Designing an antibody Fv against a bacterial large polyvalent protein associated domain

This site asks an antibody to cover nonpolar surface while accommodating the charges around it. The target, a bacterial large polyvalent protein associated domain-containing protein (possibly just one domain of it), presents helices and loops in which acidic side chains sit close to alanines, a methionine and aromatic rings. All structures and binding outcomes here are computed predictions, with no experimental measurement behind them.

Target sequence: MKDERGLYYHPFPQNTHVRMYVRETGEGTCFRLWNSDDPNLWEEHGWVSYDAIRQASAMYKGEGFNPNEAYDIEVARELLRKTS

Starting Fv: VH: QVQLPESGPRLVKPSETLSLTCSVSGEFISNENVYWTWIRQHPGKGLEWIGNINYKGKTYYSPSLKTRLTISIDTSKNQFYLRLNSATAADTAVYYCARLIRNLVGGVILHRDIDVWGQGTTVTVSS VL: DIVMTQSPLSLPVTPGEPASISCRSSQSYFYFIFGVDVDWYLQKPGQSPQLLIYLLSNRASGVPDRFSGSGSGTYFTLKISRVEAEDVGVYYCMQTFSVRPTFGQGTKVEIK

Predicted structure:
């Protein structure tokens, strides 16, 4: 999907208020979160690379949440391939 | 050691403006990792976030207060300010300034915490 | 906006016994890499709040190991394994969505 912010997918298909934007850069595939219920997230998070996401998630000690379910590298790569 | 003393009038008349100053000591207010924060606590009640500001002047306000609220910053004085117009008795509270600091791993914001609180100043809105 | 709901609101305890406080957010809010992040604060009588637990389960500097935090999704818990007299006060859970702290109502812990 695409809008004025770029290419995106819904990381939670039942919640279309959350969009995960993707782009390709020299640092690889990058992600940026948007939520219509809190548009300030866009300004505060910025674009982050998949490598940075993997590094940060290796430090998370909690149970029951897998960051890769939301930061889906395979969906991001497919979306970028279709539109290039 | 970082300290955040609050100052300002303790008594405010209804319809007048509530004005407070937070003086930041022990670090520069221009810390890019910080949102400088106002929180209040009504008598016998819990904590309520009012709003915050970063060193570039970006503000976020509680929706319930935003039409009356101005938060500003003066980096040359190492201070930030609360201005709440049209005060009512419902604004009677202890007012705290606080440091909301972000922590990053690999450029990713991992969490934000309020790690430093001021001592609090009581403001009474009464005739 | 997200609402944080604490239970119980009043918790009388006997020194030496365990205590548990729960906190529930009104919705699972995706915040970044971890989705949801919860802090716990203690406000001792006559004092400002102080940070106890950050990022669900990490103790702040100087916090005794009798304090522990856990949780996921919308349900979070603070436990005190053995309550001491110095642990009295009001405990608050908090989530920060973007830069907006949102507090629970508080749980007053007191010696019975």

Residues are numbered sequentially along each chain, not by an antibody numbering scheme. At the start, heavy-chain CDR-H3 lies against the target's helices, with V105 and V108 covering the area around target A56 and R112 forming a salt bridge to target E44. The light chain touches target F12, L41, E44 and Y60. Each candidate is made from the working design, the best one so far, and compared with it.

Heavy-chain Y60Q with light-chain F32R/F34W is predicted to leave binding about unchanged. In CDR-L1, W34 settles against target A56, S57, Y60, P67 and Y71, a patch the phenylalanine only skirted, while R32 just grazes target F12. In CDR-H2, Q60 gives up the tyrosine's packing on target N40. The pose shifts, and gains and losses may cancel. The starting Fv remains the working design.

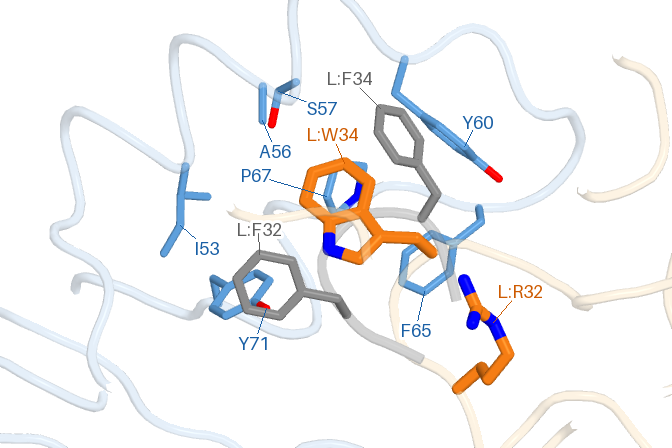
Light-chain F34W and F32R with target A56, Y60, P67 and Y71; in close-ups, old side chains are gray, new ones orange and target residues blue. Each close-up shows one of several predicted models, with close polar atoms joined by dashes; only those that persist from model to model count as bonds in the text.

The heavy-chain G106R variant gains predicted affinity. Glycine at this CDR-H3 position hardly reaches the helix, whereas arginine forms a salt bridge with target D51, hydrogen bonds to Q55 and packs against A52 and Q55. Its long side chain can lie along the helix and still deliver a positive charge to the aspartate, which likely explains the gain. G106R enters the working design.

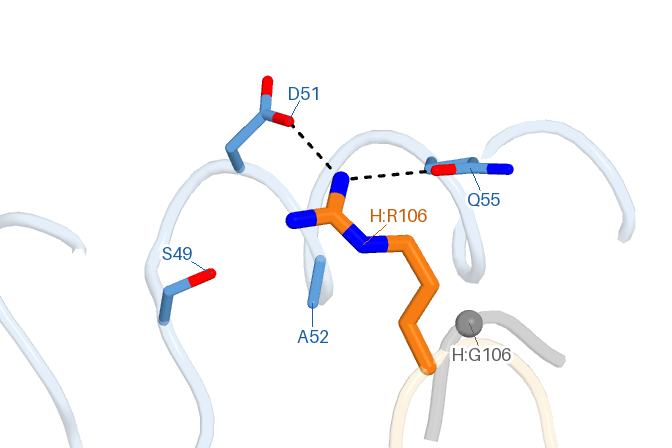
Heavy-chain G106R with target D51, A52 and Q55.

The model suggests that light-chain I33P leaves affinity about where it was. Isoleucine packs against target P67 and Y71; proline keeps Y71 and touches A56 instead. Heavy-chain L110 also reaches target A56, while light-chain F34 loses its packing on A56 and S57. This looks like an even exchange of nonpolar contacts, and the replacement is not kept.

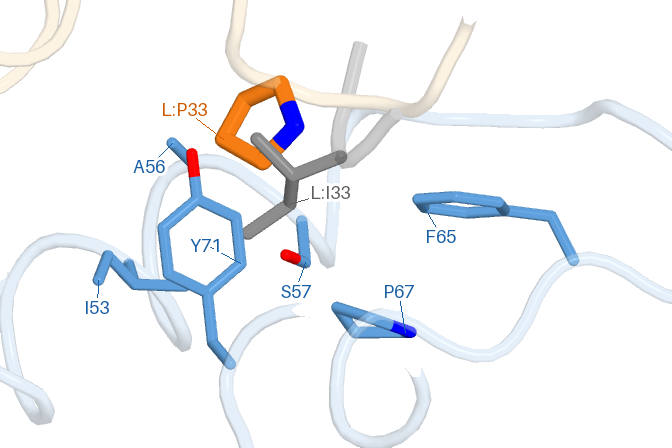
Light-chain I33P with target A56, P67 and Y71.

Predicted binding under heavy-chain R106A with light-chain S57D is impaired. Alanine can make neither the salt bridge to target D51 nor the hydrogen bond to Q55. In CDR-L2, D57 gains hydrogen bonds to target Y60 and the backbone of E63 and G64, but the pose shifts and heavy-chain Y35 leaves target E44. Losing the arginine is a plausible cause, although the two replacements are not separated. Neither is kept.

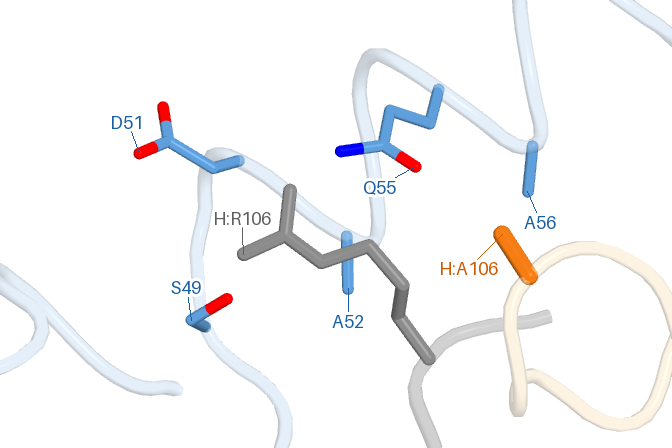
Heavy-chain R106A with target D51, A52 and Q55.

Heavy-chain V105Y with light-chain F32I greatly strengthens predicted binding. Y105 retains the valine's packing on target Q55, A56 and M59 and adds a hydrogen bond to Q55, so its ring and hydroxyl seem well matched to this partly polar helix face. I32 packs against target L33 and L41, where the phenylalanine had no consistent partner. Heavy-chain L110 also meets target A56. Either replacement could account for much of the gain, and both are carried forward.

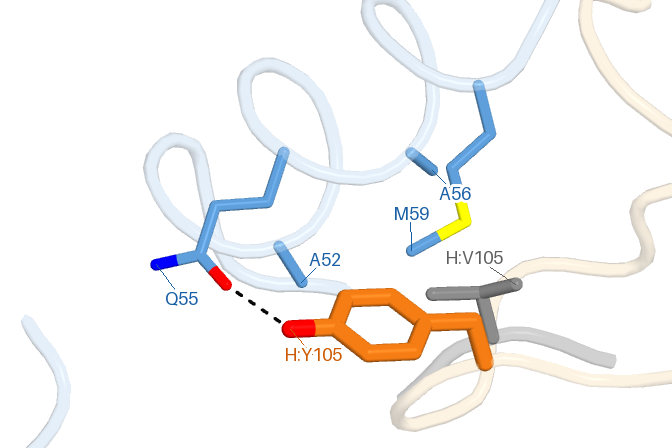
Heavy-chain V105Y with target Q55, A56 and M59.

The light-chain I33P variant of this new working design roughly keeps its predicted affinity. Both side chains pack against target Y71, and with proline present the backbone of light-chain V36 gains a hydrogen bond to target Y60. The loop appears to tolerate the more rigid residue without benefiting, so I33 stays.

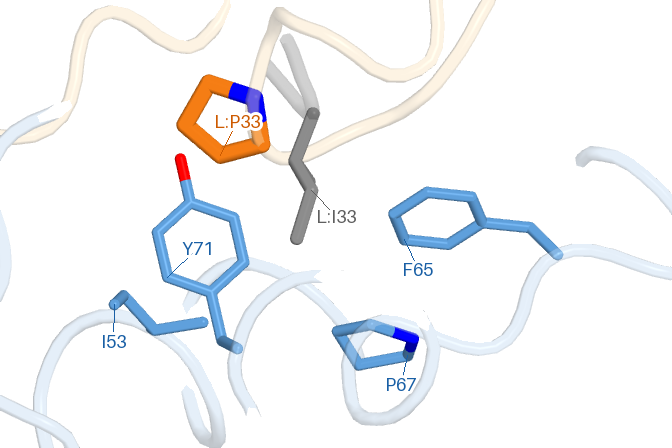
Light-chain I33P with target F65, P67 and Y71.

The model suggests that heavy-chain Y105K leaves affinity far lower than before. Lysine holds on to target M59 but loses the packing on Q55 and A56 and the hydrogen bond to Q55. Next door, heavy-chain R106 loses target D51 and A52. A flexible, charged side chain probably covers this surface poorly and unsettles its neighbor. Y105 stays.

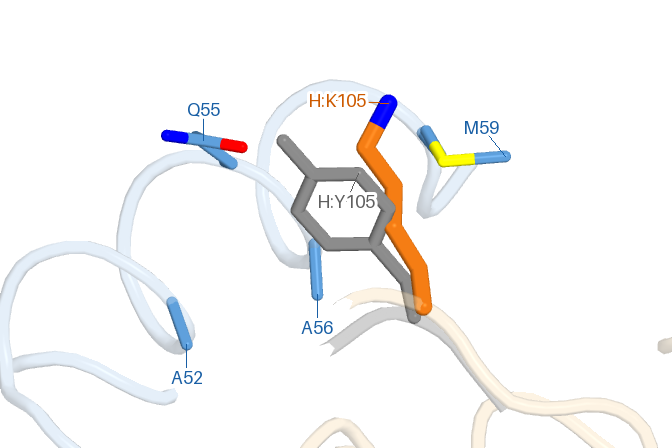
Heavy-chain Y105K with target Q55, A56 and M59.

Computed binding under light-chain F34I is essentially preserved. Phenylalanine packs against target A56 and S57, while isoleucine finds no lasting contact. The ring therefore seems to contribute little at this stage. The working design retains F34.

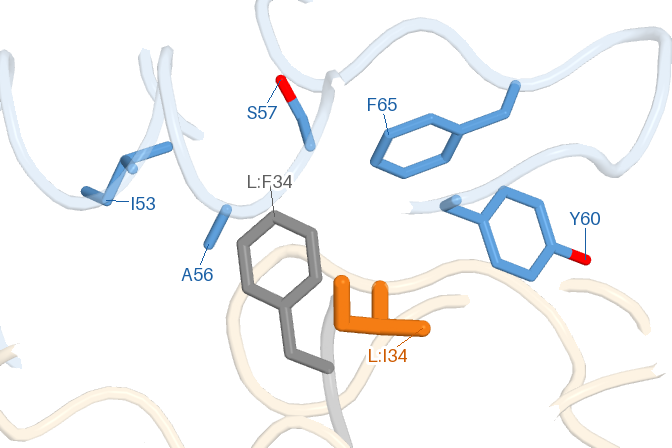
Light-chain F34I with target A56, S57, Y60 and F65.

Heavy-chain Y60T/R106Y with light-chain S57A is predicted to weaken binding. Y106 packs against target A52, Q55 and A56 but has no charge to pair with D51, and heavy-chain Y105 loses its hold on Q55. The shorter T60 gives up packing on target N40 and E44 and a hydrogen bond to E44, while A57 gains packing on target K61. The added nonpolar contacts apparently fail to make up for the polar ones lost, and none of these replacements is kept.

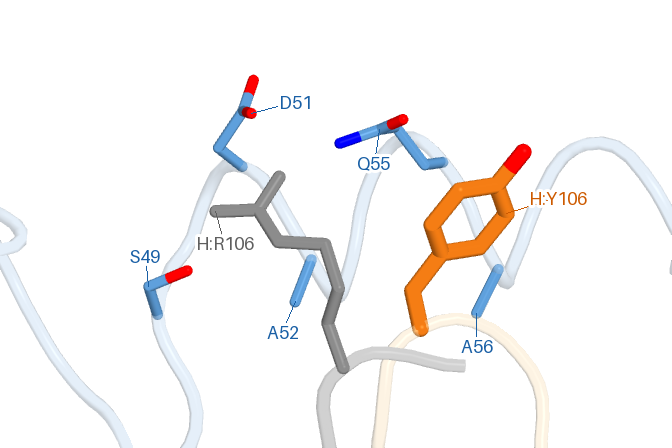
Heavy-chain R106Y with target D51, A52, Q55 and A56.

The variant combining heavy-chain H111E with light-chain F30R/P101Y gains modelled affinity. In CDR-L1, R30 exchanges the phenylalanine's packing on target F12 for a hydrogen bond to the backbone of target E63. Heavy-chain 111 has no stable target contact before or after, and Y101 in CDR-L3 only brushes target E44. Elsewhere, light-chain Y31 and I33 gain packing on target G64 and L33, respectively, while heavy-chain Y35 and Y60 lose hydrogen bonds to target E44. A better-seated CDR-L1 may be the reason, but no single replacement can be credited. All three join the working design.

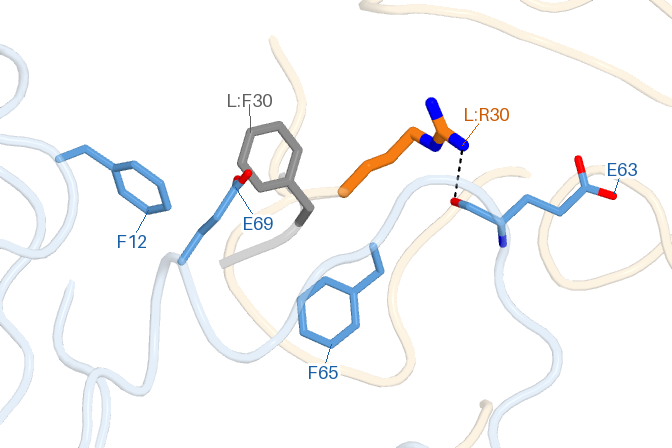
Light-chain F30R with target F12, E63, F65 and E69.

The model suggests that heavy-chain R106G/R112K with light-chain L56G leaves affinity much lower than before. The Fv adopts a different pose, without the salt bridges from heavy-chain 106 to target D51 and from heavy-chain 112 to target E44. Light-chain 56, previously in marginal contact with target E63, now has no steady partner. With the whole interface rearranged, the individual effects cannot be told apart, and the candidate is set aside.

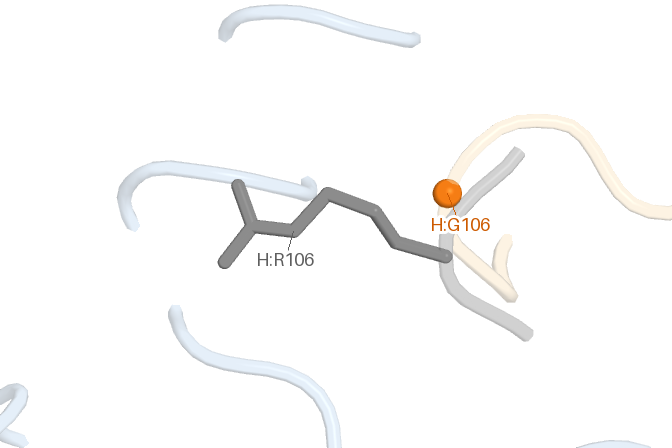
Heavy-chain R106G, with the old binder laid onto the new pose and no target residue near enough to draw.

Predicted binding under heavy-chain R106K with light-chain F34P/T96S is severely impaired. K106 still packs against target A52 and hydrogen bonds to Q55, but despite its charge it misses the D51 salt bridge. In the working design, light-chain F34 now spans target I53, A56, S57, Y60, F65, P67 and Y71; proline keeps only Y60 and F65, and the backbone of light-chain G35 loses its hydrogen bond to target Y60. Light-chain 96 makes no regular contact either way. The changes at 106 and 34 are both plausible causes, and the working design stands.

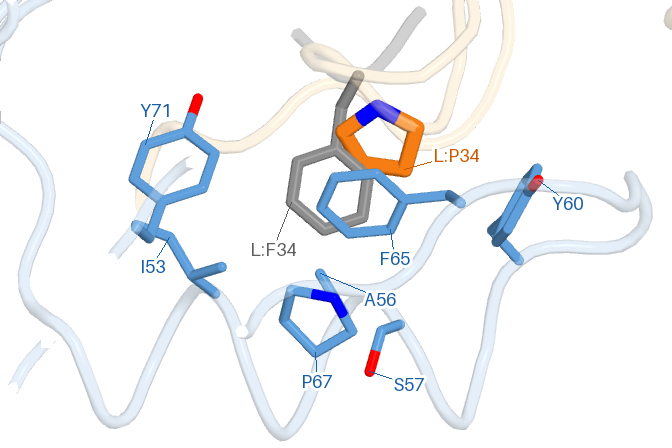
Light-chain F34P with target I53, A56, Y60, F65, P67 and Y71.

Heavy-chain Y105K, applied to the present working design, sharply weakens predicted binding. The tyrosine packs against target Q55, A56 and M59 and hydrogen bonds to Q55. With lysine, the complex cannot be placed with confidence, so its contacts offer no explanation, though the result agrees with the earlier lysine candidate. Y105 is retained.

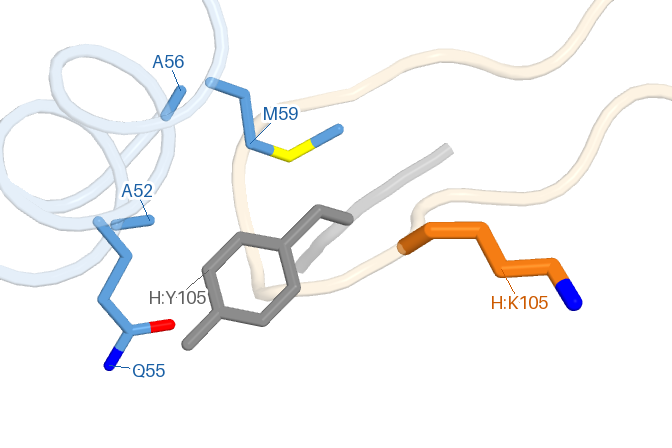
Heavy-chain Y105K with target A52, Q55, A56 and M59.

The variant pairing heavy-chain Y105F with light-chain F34P loses a great deal of predicted affinity. F105 keeps packing on target Q55 and M59, but loses A56 and has no hydroxyl for the hydrogen bond. Of the broad patch under light-chain F34, proline reaches only target F65. The pose shifts and heavy-chain R106 loses its salt bridge to target D51. Since F34P also appeared in another large loss, this result cannot be pinned on the missing hydroxyl. Neither replacement is kept.

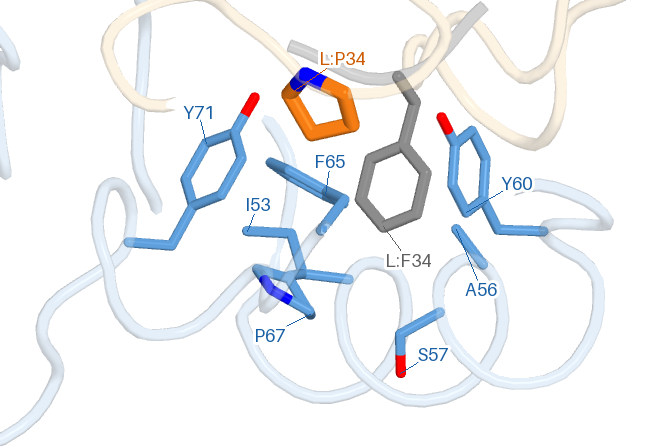
Light-chain F34P with target A56, Y60, F65, P67 and Y71.

The model suggests that heavy-chain L110F leaves affinity far below that of the working design. Leucine packs against target A56 and M59, while phenylalanine loses both and only grazes target Y60. Light-chain I32, I33 and F34 also lose packing on target V18, H45 and P67, respectively. The rigid ring probably does not fit the leucine's space and disturbs CDR-L1 as well. L110 stays.

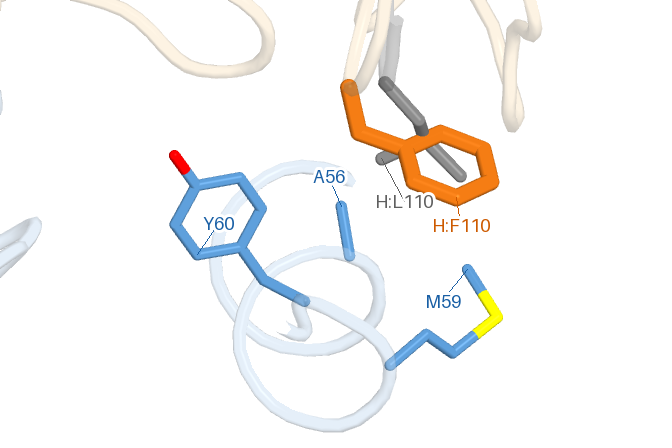
Heavy-chain L110F with target A56, M59 and Y60.

Predicted binding under heavy-chain R112K alone is improved. Both residues form a salt bridge with target E44, so the contacts do not explain the gain. The result does suggest that the earlier loss with R112K came from the accompanying glycines or from the combination. K112 enters the working design.

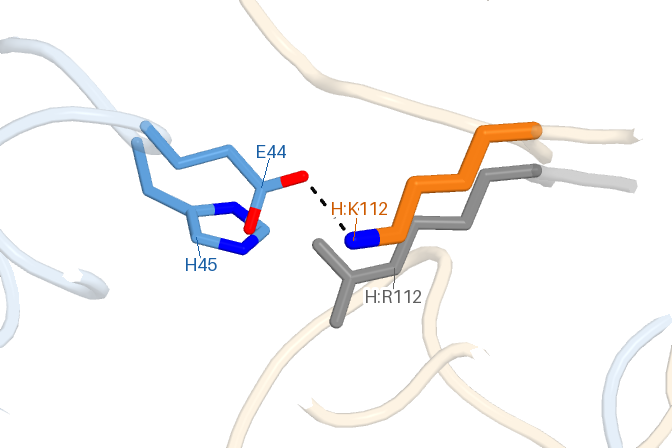
Heavy-chain R112K with target E44 and H45.

Light-chain Y31E is predicted to leave binding largely unchanged. Tyrosine packs against target F12 and hydrogen bonds to N15, whereas glutamate only skims target F12, G64 and F65. Those tyrosine contacts appear dispensable, but the replacement offers no advantage and is not kept.

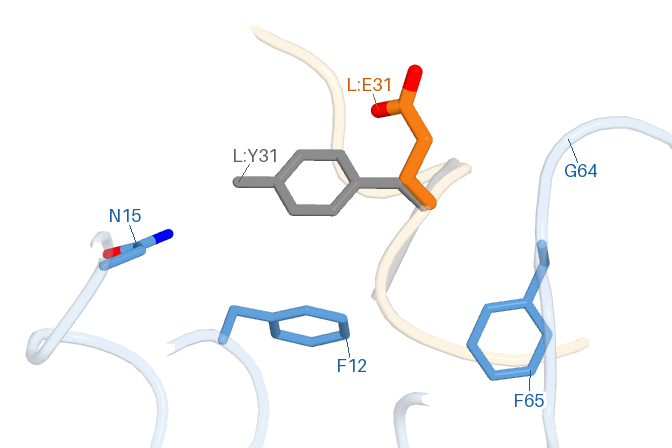
Light-chain Y31E with target F12, N15, G64 and F65.

The best design overall carries heavy-chain V105Y/G106R/H111E/R112K and light-chain F30R/F32I/P101Y. It is predicted to bind far better than the starting Fv, and its interface is modelled with confidence.

Final Fv: VH: QVQLPESGPRLVKPSETLSLTCSVSGEFISNENVYWTWIRQHPGKGLEWIGNINYKGKTYYSPSLKTRLTISIDTSKNQFYLRLNSATAADTAVYYCARLIRNLYRGVILEKDIDVWGQGTTVTVSS VL: DIVMTQSPLSLPVTPGEPASISCRSSQSYRYIIFGVDVDWYLQKPGQSPQLLIYLLSNRASGVPDRFSGSGSGTYFTLKISRVEAEDVGVYYCMQTFSVRYTFGQGTKVEIK

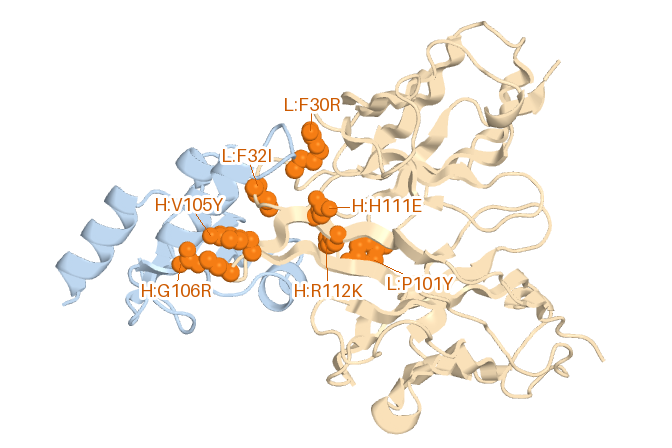
The final complex, with the target pale blue, the binder pale orange and side chains that differ from the start as orange spheres.

The predictions favor a CDR-H3 that covers the target's nonpolar helix surface and places positive charges beside it. Heavy-chain Y105 lies over target Q55, A56 and M59, with heavy-chain V108 and L110 filling in around A56. Arginine is preferred at heavy-chain 106 for target D51, and lysine at heavy-chain 112 for target E44. In the light chain, the favored design has aliphatic I32 against target F12, V18 and L33, aromatic F34 across the patch around target Y60, F65 and Y71, and R30 reaching the backbone of target E63. Light-chain 31 and 33 tolerate the replacements tried.

The clearest things to avoid are lysine at heavy-chain 105 and phenylalanine at heavy-chain 110. Giving up heavy-chain R106 or putting proline at light-chain 34 also accompanies weaker predicted binding every time, although those changes were only tried alongside others.